Target, an RnfH family protein: MGDALLLACCVMQSDYRLLHYDLDLVLPCTLESVLLALQSRGWIDSDQRYGYAVYGRRVKGADLLYPGDRLDCVLDLSSTPIERRRALALKRKNR

Starting binder, a nanobody: EVQLVESGGGLVQAGGSLRLSCVASGIISEDSPMAWYRQPPGNERDWVATITPRGTYYADSVKGRFTVSRDNAKNTLYLQMNSLEPEDTATYYCWDRFNSIWGQGTLVTVSS

The site is a patch of target loops carrying Y55, R57 and Y66 through D69, with L5 and R70 contributed by strands. All three CDRs of the binder reach it, and framework W47 rests on target L5 and P67. Numbering runs sequentially along each chain, not by an antibody scheme.

All structures and binding outcomes here are computed predictions, not assay results. Each round mutates the reference, the best design so far, and is compared with it.

## Round 1

Binder P33 lies against target Y55, P53 has no steady contact, and Y57 touches target G68. Binder R97 meets target Y55 and Y66 and forms a salt bridge with D69. Is the combination P33→A, P53→S, Y57→N and R97→N enhancing, neutral or detrimental?

Prediction: Strongly detrimental, so the reference stays. No reliable binding pose emerges. Losing the salt bridge may contribute, but the four effects cannot be separated.

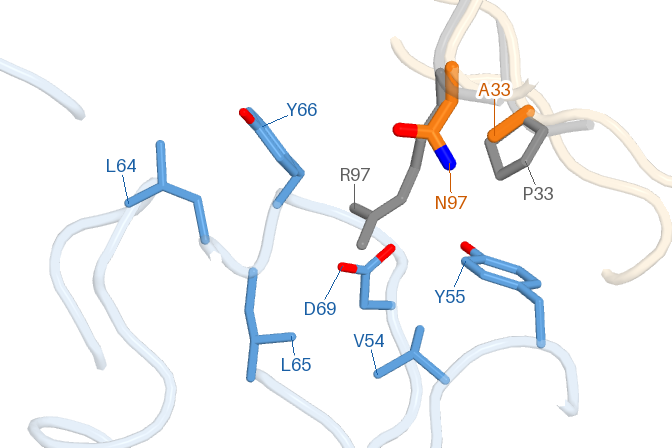
R97→N and P33→A, laid onto the reference pose near target Y55, Y66 and D69, with old side chains gray, new ones orange and target residues blue. In every panel, a dashed line is a polar contact in that particular model; the discussion ignores those that don't recur across predictions.

## Round 2

Binder T50 grazes target P67, Y57 touches target G68, A59 just reaches target D3, and F98 rests on target Y55 and R57. How does binding shift, if at all, with T50→S, Y57→V, A59→R and F98→L?

Prediction: It shifts upward, and all four mutations enter the reference. S50 hydrogen-bonds to the P67 backbone, V57 only brushes G68, and R59 forms a salt bridge with D3. L98 keeps both partners and adds a backbone hydrogen bond to R57. Target Y55 gains binder P53 but loses R97 and T52, which now meets G68. The new polar contacts probably help, though no mutation earns the credit alone.

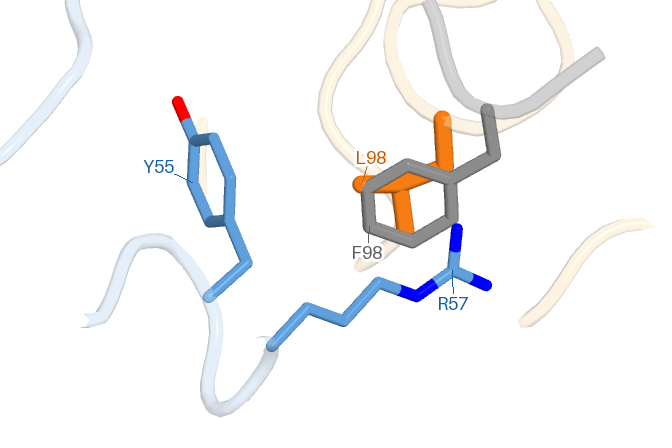
F98→L beside target Y55 and R57.

## Round 3

Binder P33, in CDR1, sits against target Y55. Does P33→D reduce the binder's hold?

Prediction: Yes, the modelled hold is greatly reduced, and the reference stays. The variant cannot be placed with confidence. A charged carboxylate is probably a poor substitute for a nonpolar ring beside tyrosine.

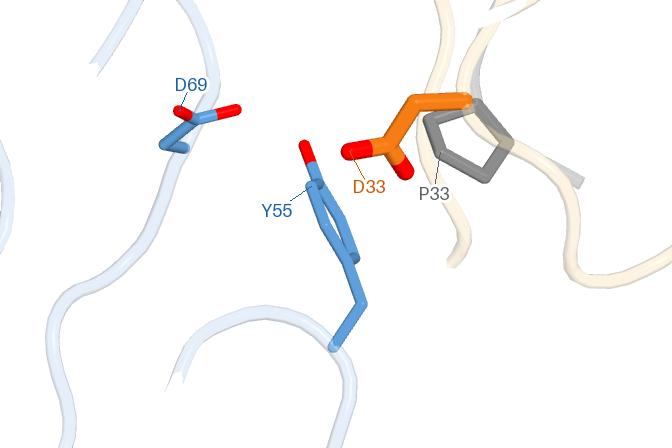
P33→D, laid onto the reference pose near target Y55 and D69.

## Round 4

Binder P33 and P53 both touch target Y55, R59 pairs with target D3, and R97 engages target Y66 and D69. Do P33→R, P53→R, R59→H and R97→K together improve complementarity?

Prediction: No, computed binding worsens sharply, and the reference stands. No dependable pose is found. Long, charged arginines may crowd Y55, although the changes to the salt-bridging residues could also matter.

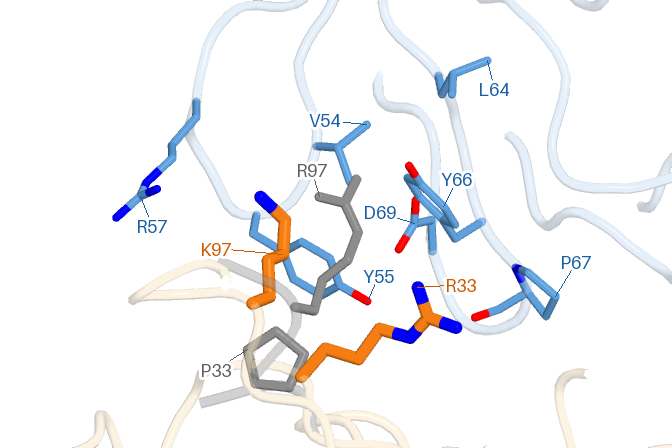
R97→K and P33→R, laid onto the reference pose near target Y55, Y66 and D69.

## Round 5

The ring of binder P33 contacts target Y55. What is the expected effect of P33→L?

Prediction: It is expected to diminish binding greatly and is not kept. L33 touches Y55 and G68, while binder R97 gains packing against target D69 and a hydrogen bond to the L64 backbone. However, binder T52 loses G68, and P53 and L98 lose Y55. The larger side chain seems to gain contact at its neighbours' expense.

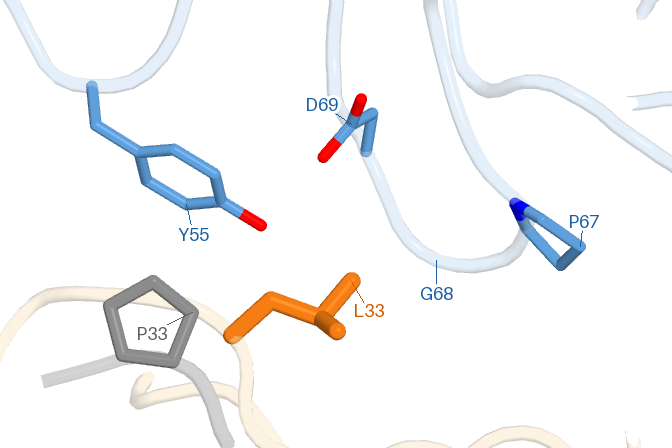
P33→L among target Y55, P67, G68 and D69.

## Round 6

In the binder's CDR2, T52 touches target G68 and R59 pairs with target D3. In CDR3, W95 and R97 lean on target Y66, with R97 also bridging to D69. How would you classify T52→R, R59→L, W95→F and R97→N together?

Prediction: Strongly detrimental, leaving the reference unchanged. The pose is uncertain. Removing the positive partners of D3 and D69 is a plausible cause, but so are added bulk at 52 and a smaller ring at 95.

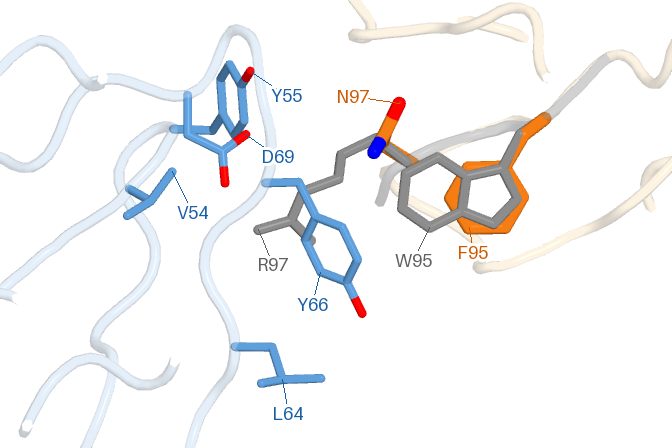
R97→N and W95→F, laid onto the reference pose near target Y66 and D69.

## Round 7

Binder P33 presents a nonpolar surface to target Y55. Which way, if any, does binding shift with P33→I?

Prediction: It shifts far downward, so proline stays. The new contacts cannot be assigned reliably. Together with leucine, isoleucine suggests that hydrophobicity is not enough, and that proline's compact shape or its restraint of the backbone matters.

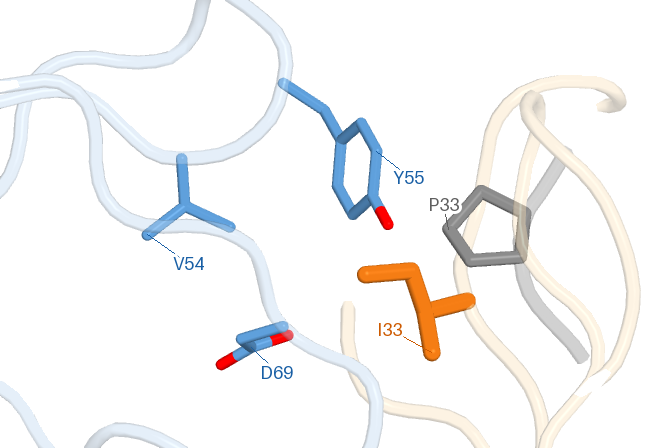
P33→I near target V54, Y55 and D69.

## Round 8

Binder R97 lies against target Y66 and pairs with D69. Does R97→Y loosen the hold on the target?

Prediction: Yes, the computed hold is much weaker, and arginine stays. No convincing pose results. Tyrosine could in principle pack against Y66, but it has no positive charge for D69, which may explain the loss.

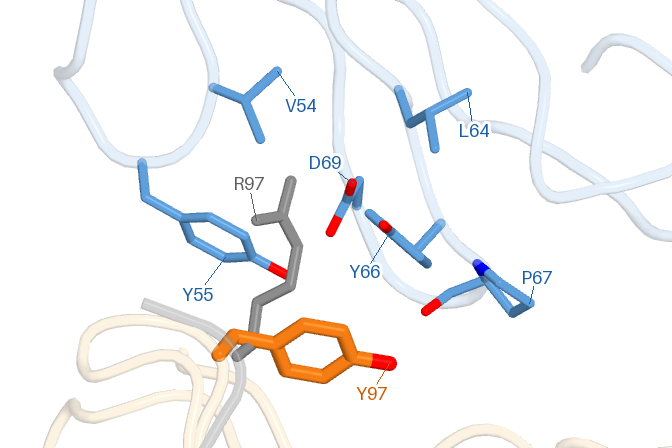
R97→Y, laid onto the reference pose near target Y66 and D69.

## Round 9

Binder L98, in CDR3, touches target Y55 and R57 and makes a backbone hydrogen bond to R57. Does L98→E improve complementarity?

Prediction: No, modelled binding is far worse, and leucine stays. E98 forms a salt bridge with R57 but gives up leucine's packing and hydrogen bond. Binder T52 moves from target G68 to Y55, while binder V57 settles against G68. The charge pair apparently cannot repay the lost contacts and the cost of stripping water from glutamate.

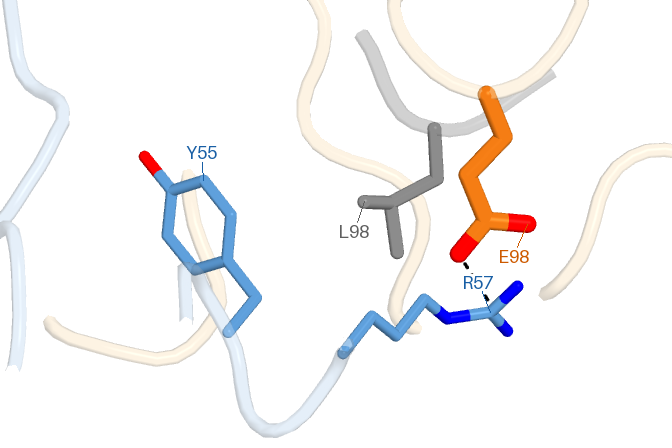
L98→E beside target Y55 and R57.

## Round 10

Binder P33 touches target Y55, R54 presses against the like-charged target R70, R59 pairs with target D3, and L98 meets target Y55 and R57. What should be expected of P33→I, R54→K, R59→S and L98→A?

Prediction: Binding is expected to fall greatly, and none is kept. There is no trustworthy pose. P33→I is damaging alone and could suffice here, so little can be learned about the others.

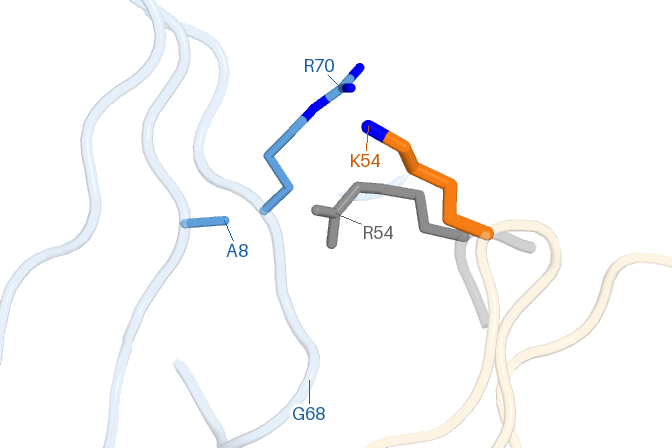
R54→K, laid onto the reference pose near target A8, G68 and R70.

## Round 11

Binder R54, in CDR2, lies against target R70, with their positive charges close together. Is R54→D enhancing, neutral or detrimental?

Prediction: Enhancing, and D54 joins the reference. It forms a salt bridge with R70, and binder T52 regains contact with target Y55. Turning repulsion into attraction is the likely reason for the gain.

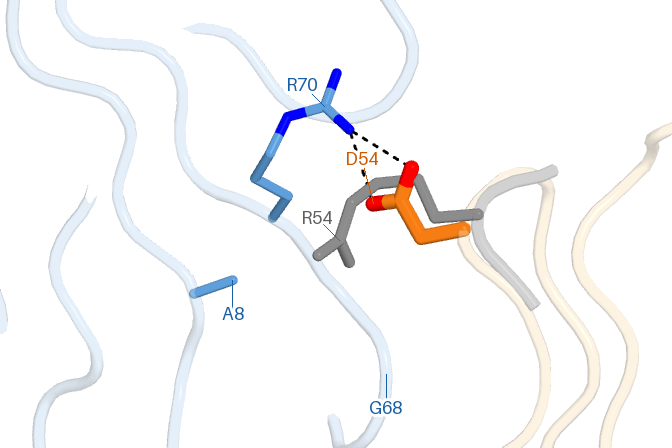
R54→D near target A8, G68 and R70.

## Round 12

Binder S50 hydrogen-bonds to the target P67 backbone, D54 and R59 pair with target R70 and D3, and L98 meets target Y55 and R57. How does binding shift with S50→T, D54→R, R59→A and L98→F?

Prediction: It shifts steeply downward, and the reference stands. T50 keeps the hydrogen bond, but R54 and A59 make no lasting contact. F98 retains the packing without the backbone hydrogen bond, and binder P53 loses Y55. The missing salt bridges are likely contributors, though the mutations act together.

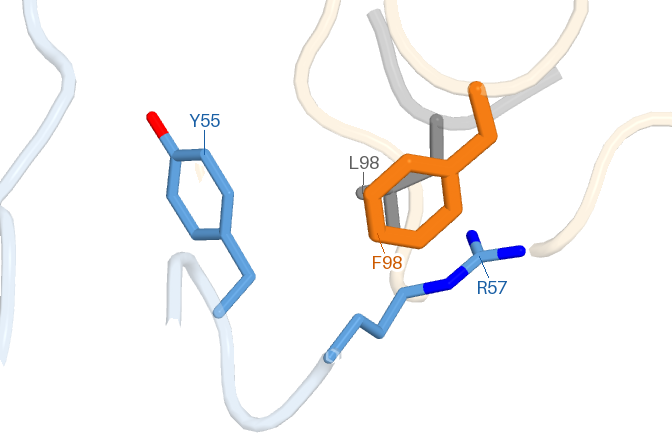
L98→F beside target Y55 and R57.

## Round 13

Binder P33 still rests on target Y55. With D54 now in the reference, does P33→D reduce the hold?

Prediction: Yes, the modelled hold is again far weaker, and proline stays. The binder adopts a different pose, in which D33 touches and hydrogen-bonds to target Y16. This suggests that aspartate fits the original site poorly and that the new contact does not compensate.

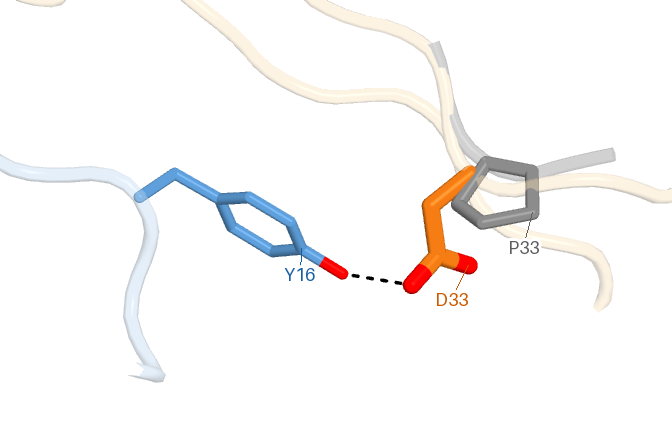
P33→D near target Y16, with the reference binder laid onto the new pose.

## Round 14

Binder S50, in CDR2, hydrogen-bonds to the backbone of target P67. Does S50→V improve the fit at the interface?

Prediction: No, computed binding worsens greatly, so serine stays. V50 contacts P67 without the hydrogen bond, and binder D60 comes close to the like-charged target D3. A hydroxyl, which serine and threonine have and valine lacks, probably suits this backbone better.

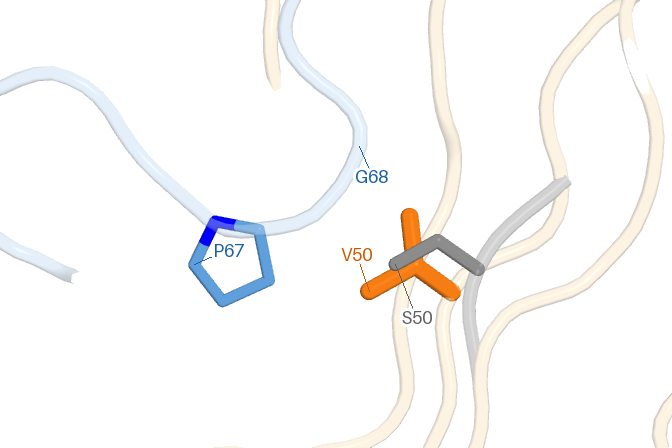
S50→V beside target P67 and G68.

## Round 15

Binder S50 bonds to the target P67 backbone. Binder D54, R59 and R97 pair with target R70, D3 and D69, respectively, and R97 also touches Y66. What is the expected effect of S50→T, D54→G, R59→S and R97→K?

Prediction: Binding is expected to diminish greatly, and the reference stays. In a changed pose, T50 meets target Y16 and K97 meets target D76 and L77, while G54 and S59 find no steady partner. The lost charge pairs may be what keeps the binder oriented.

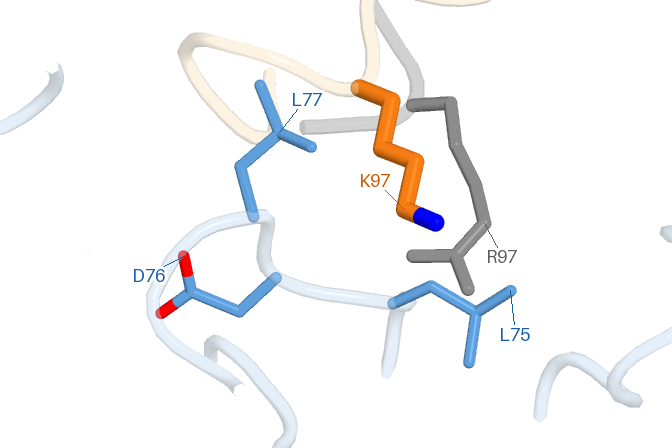
R97→K near target L75, D76 and L77, with the reference binder laid onto the new pose.

## Round 16

Binder L98 rests against target Y55 and R57, with a backbone hydrogen bond to the latter. Is L98→R enhancing, neutral or detrimental?

Prediction: Detrimental, so leucine stays. R98 hydrogen-bonds to the Y55 backbone and touches R57, bringing like charges together. Its packing against Y55 is gone, as is the bond from binder S50 to target P67. Lost packing may hurt both arginine and glutamate here, but the contacts do not explain why glutamate costs more.

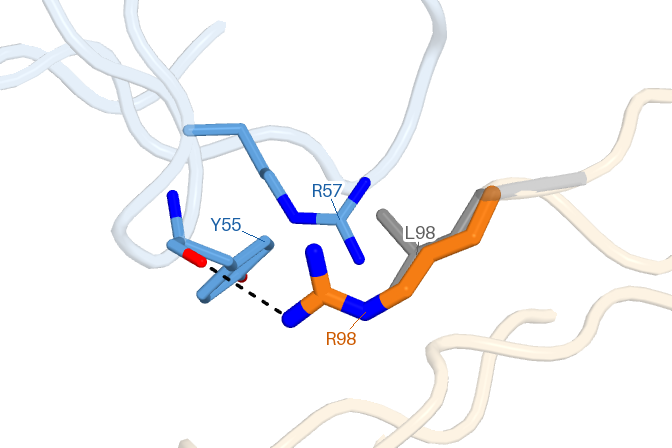
L98→R beside target Y55 and R57.

## The resulting design

The best design overall is the reference from round 11: EVQLVESGGGLVQAGGSLRLSCVASGIISEDSPMAWYRQPPGNERDWVASITPDGTVYRDSVKGRFTVSRDNAKNTLYLQMNSLEPEDTATYYCWDRLNSIWGQGTLVTVSS

It carries T50→S, R54→D, Y57→V, A59→R and F98→L. It is predicted to bind far better than the starting design, and its interface is modelled with moderate confidence.

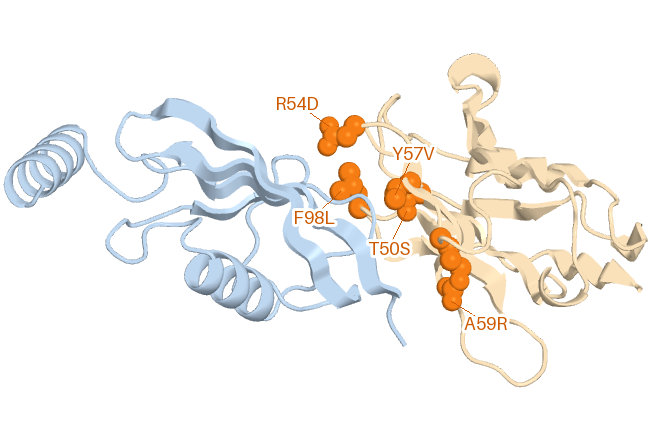
The whole final complex, with the target pale blue, the binder pale orange and side chains that differ from the start as orange spheres.

## What this target wants

The predictions favor compact nonpolar packing around target Y55, supplied by binder P33, P53 and L98 with help from T52. Binder W47 covers target L5 and P67, and W95 rests on target Y66, though neither is tested alone.

Around that packing, they favor matched polar groups: aspartate at binder 54 for target R70, arginine at 97 for target Y66 and D69, and a small hydroxyl side chain at 50 for the target P67 backbone. Single mutations support each of these. Arginine at 59 pairs with target D3, but its support comes only from combined mutations.

The predictions argue against replacing binder P33, even with another hydrophobic residue, putting either charge at 98, removing the hydroxyl at 50, or giving up the charge pairs. A new salt bridge appears to help where it relieves repulsion, as at 54, but not where it displaces useful packing, as at 98.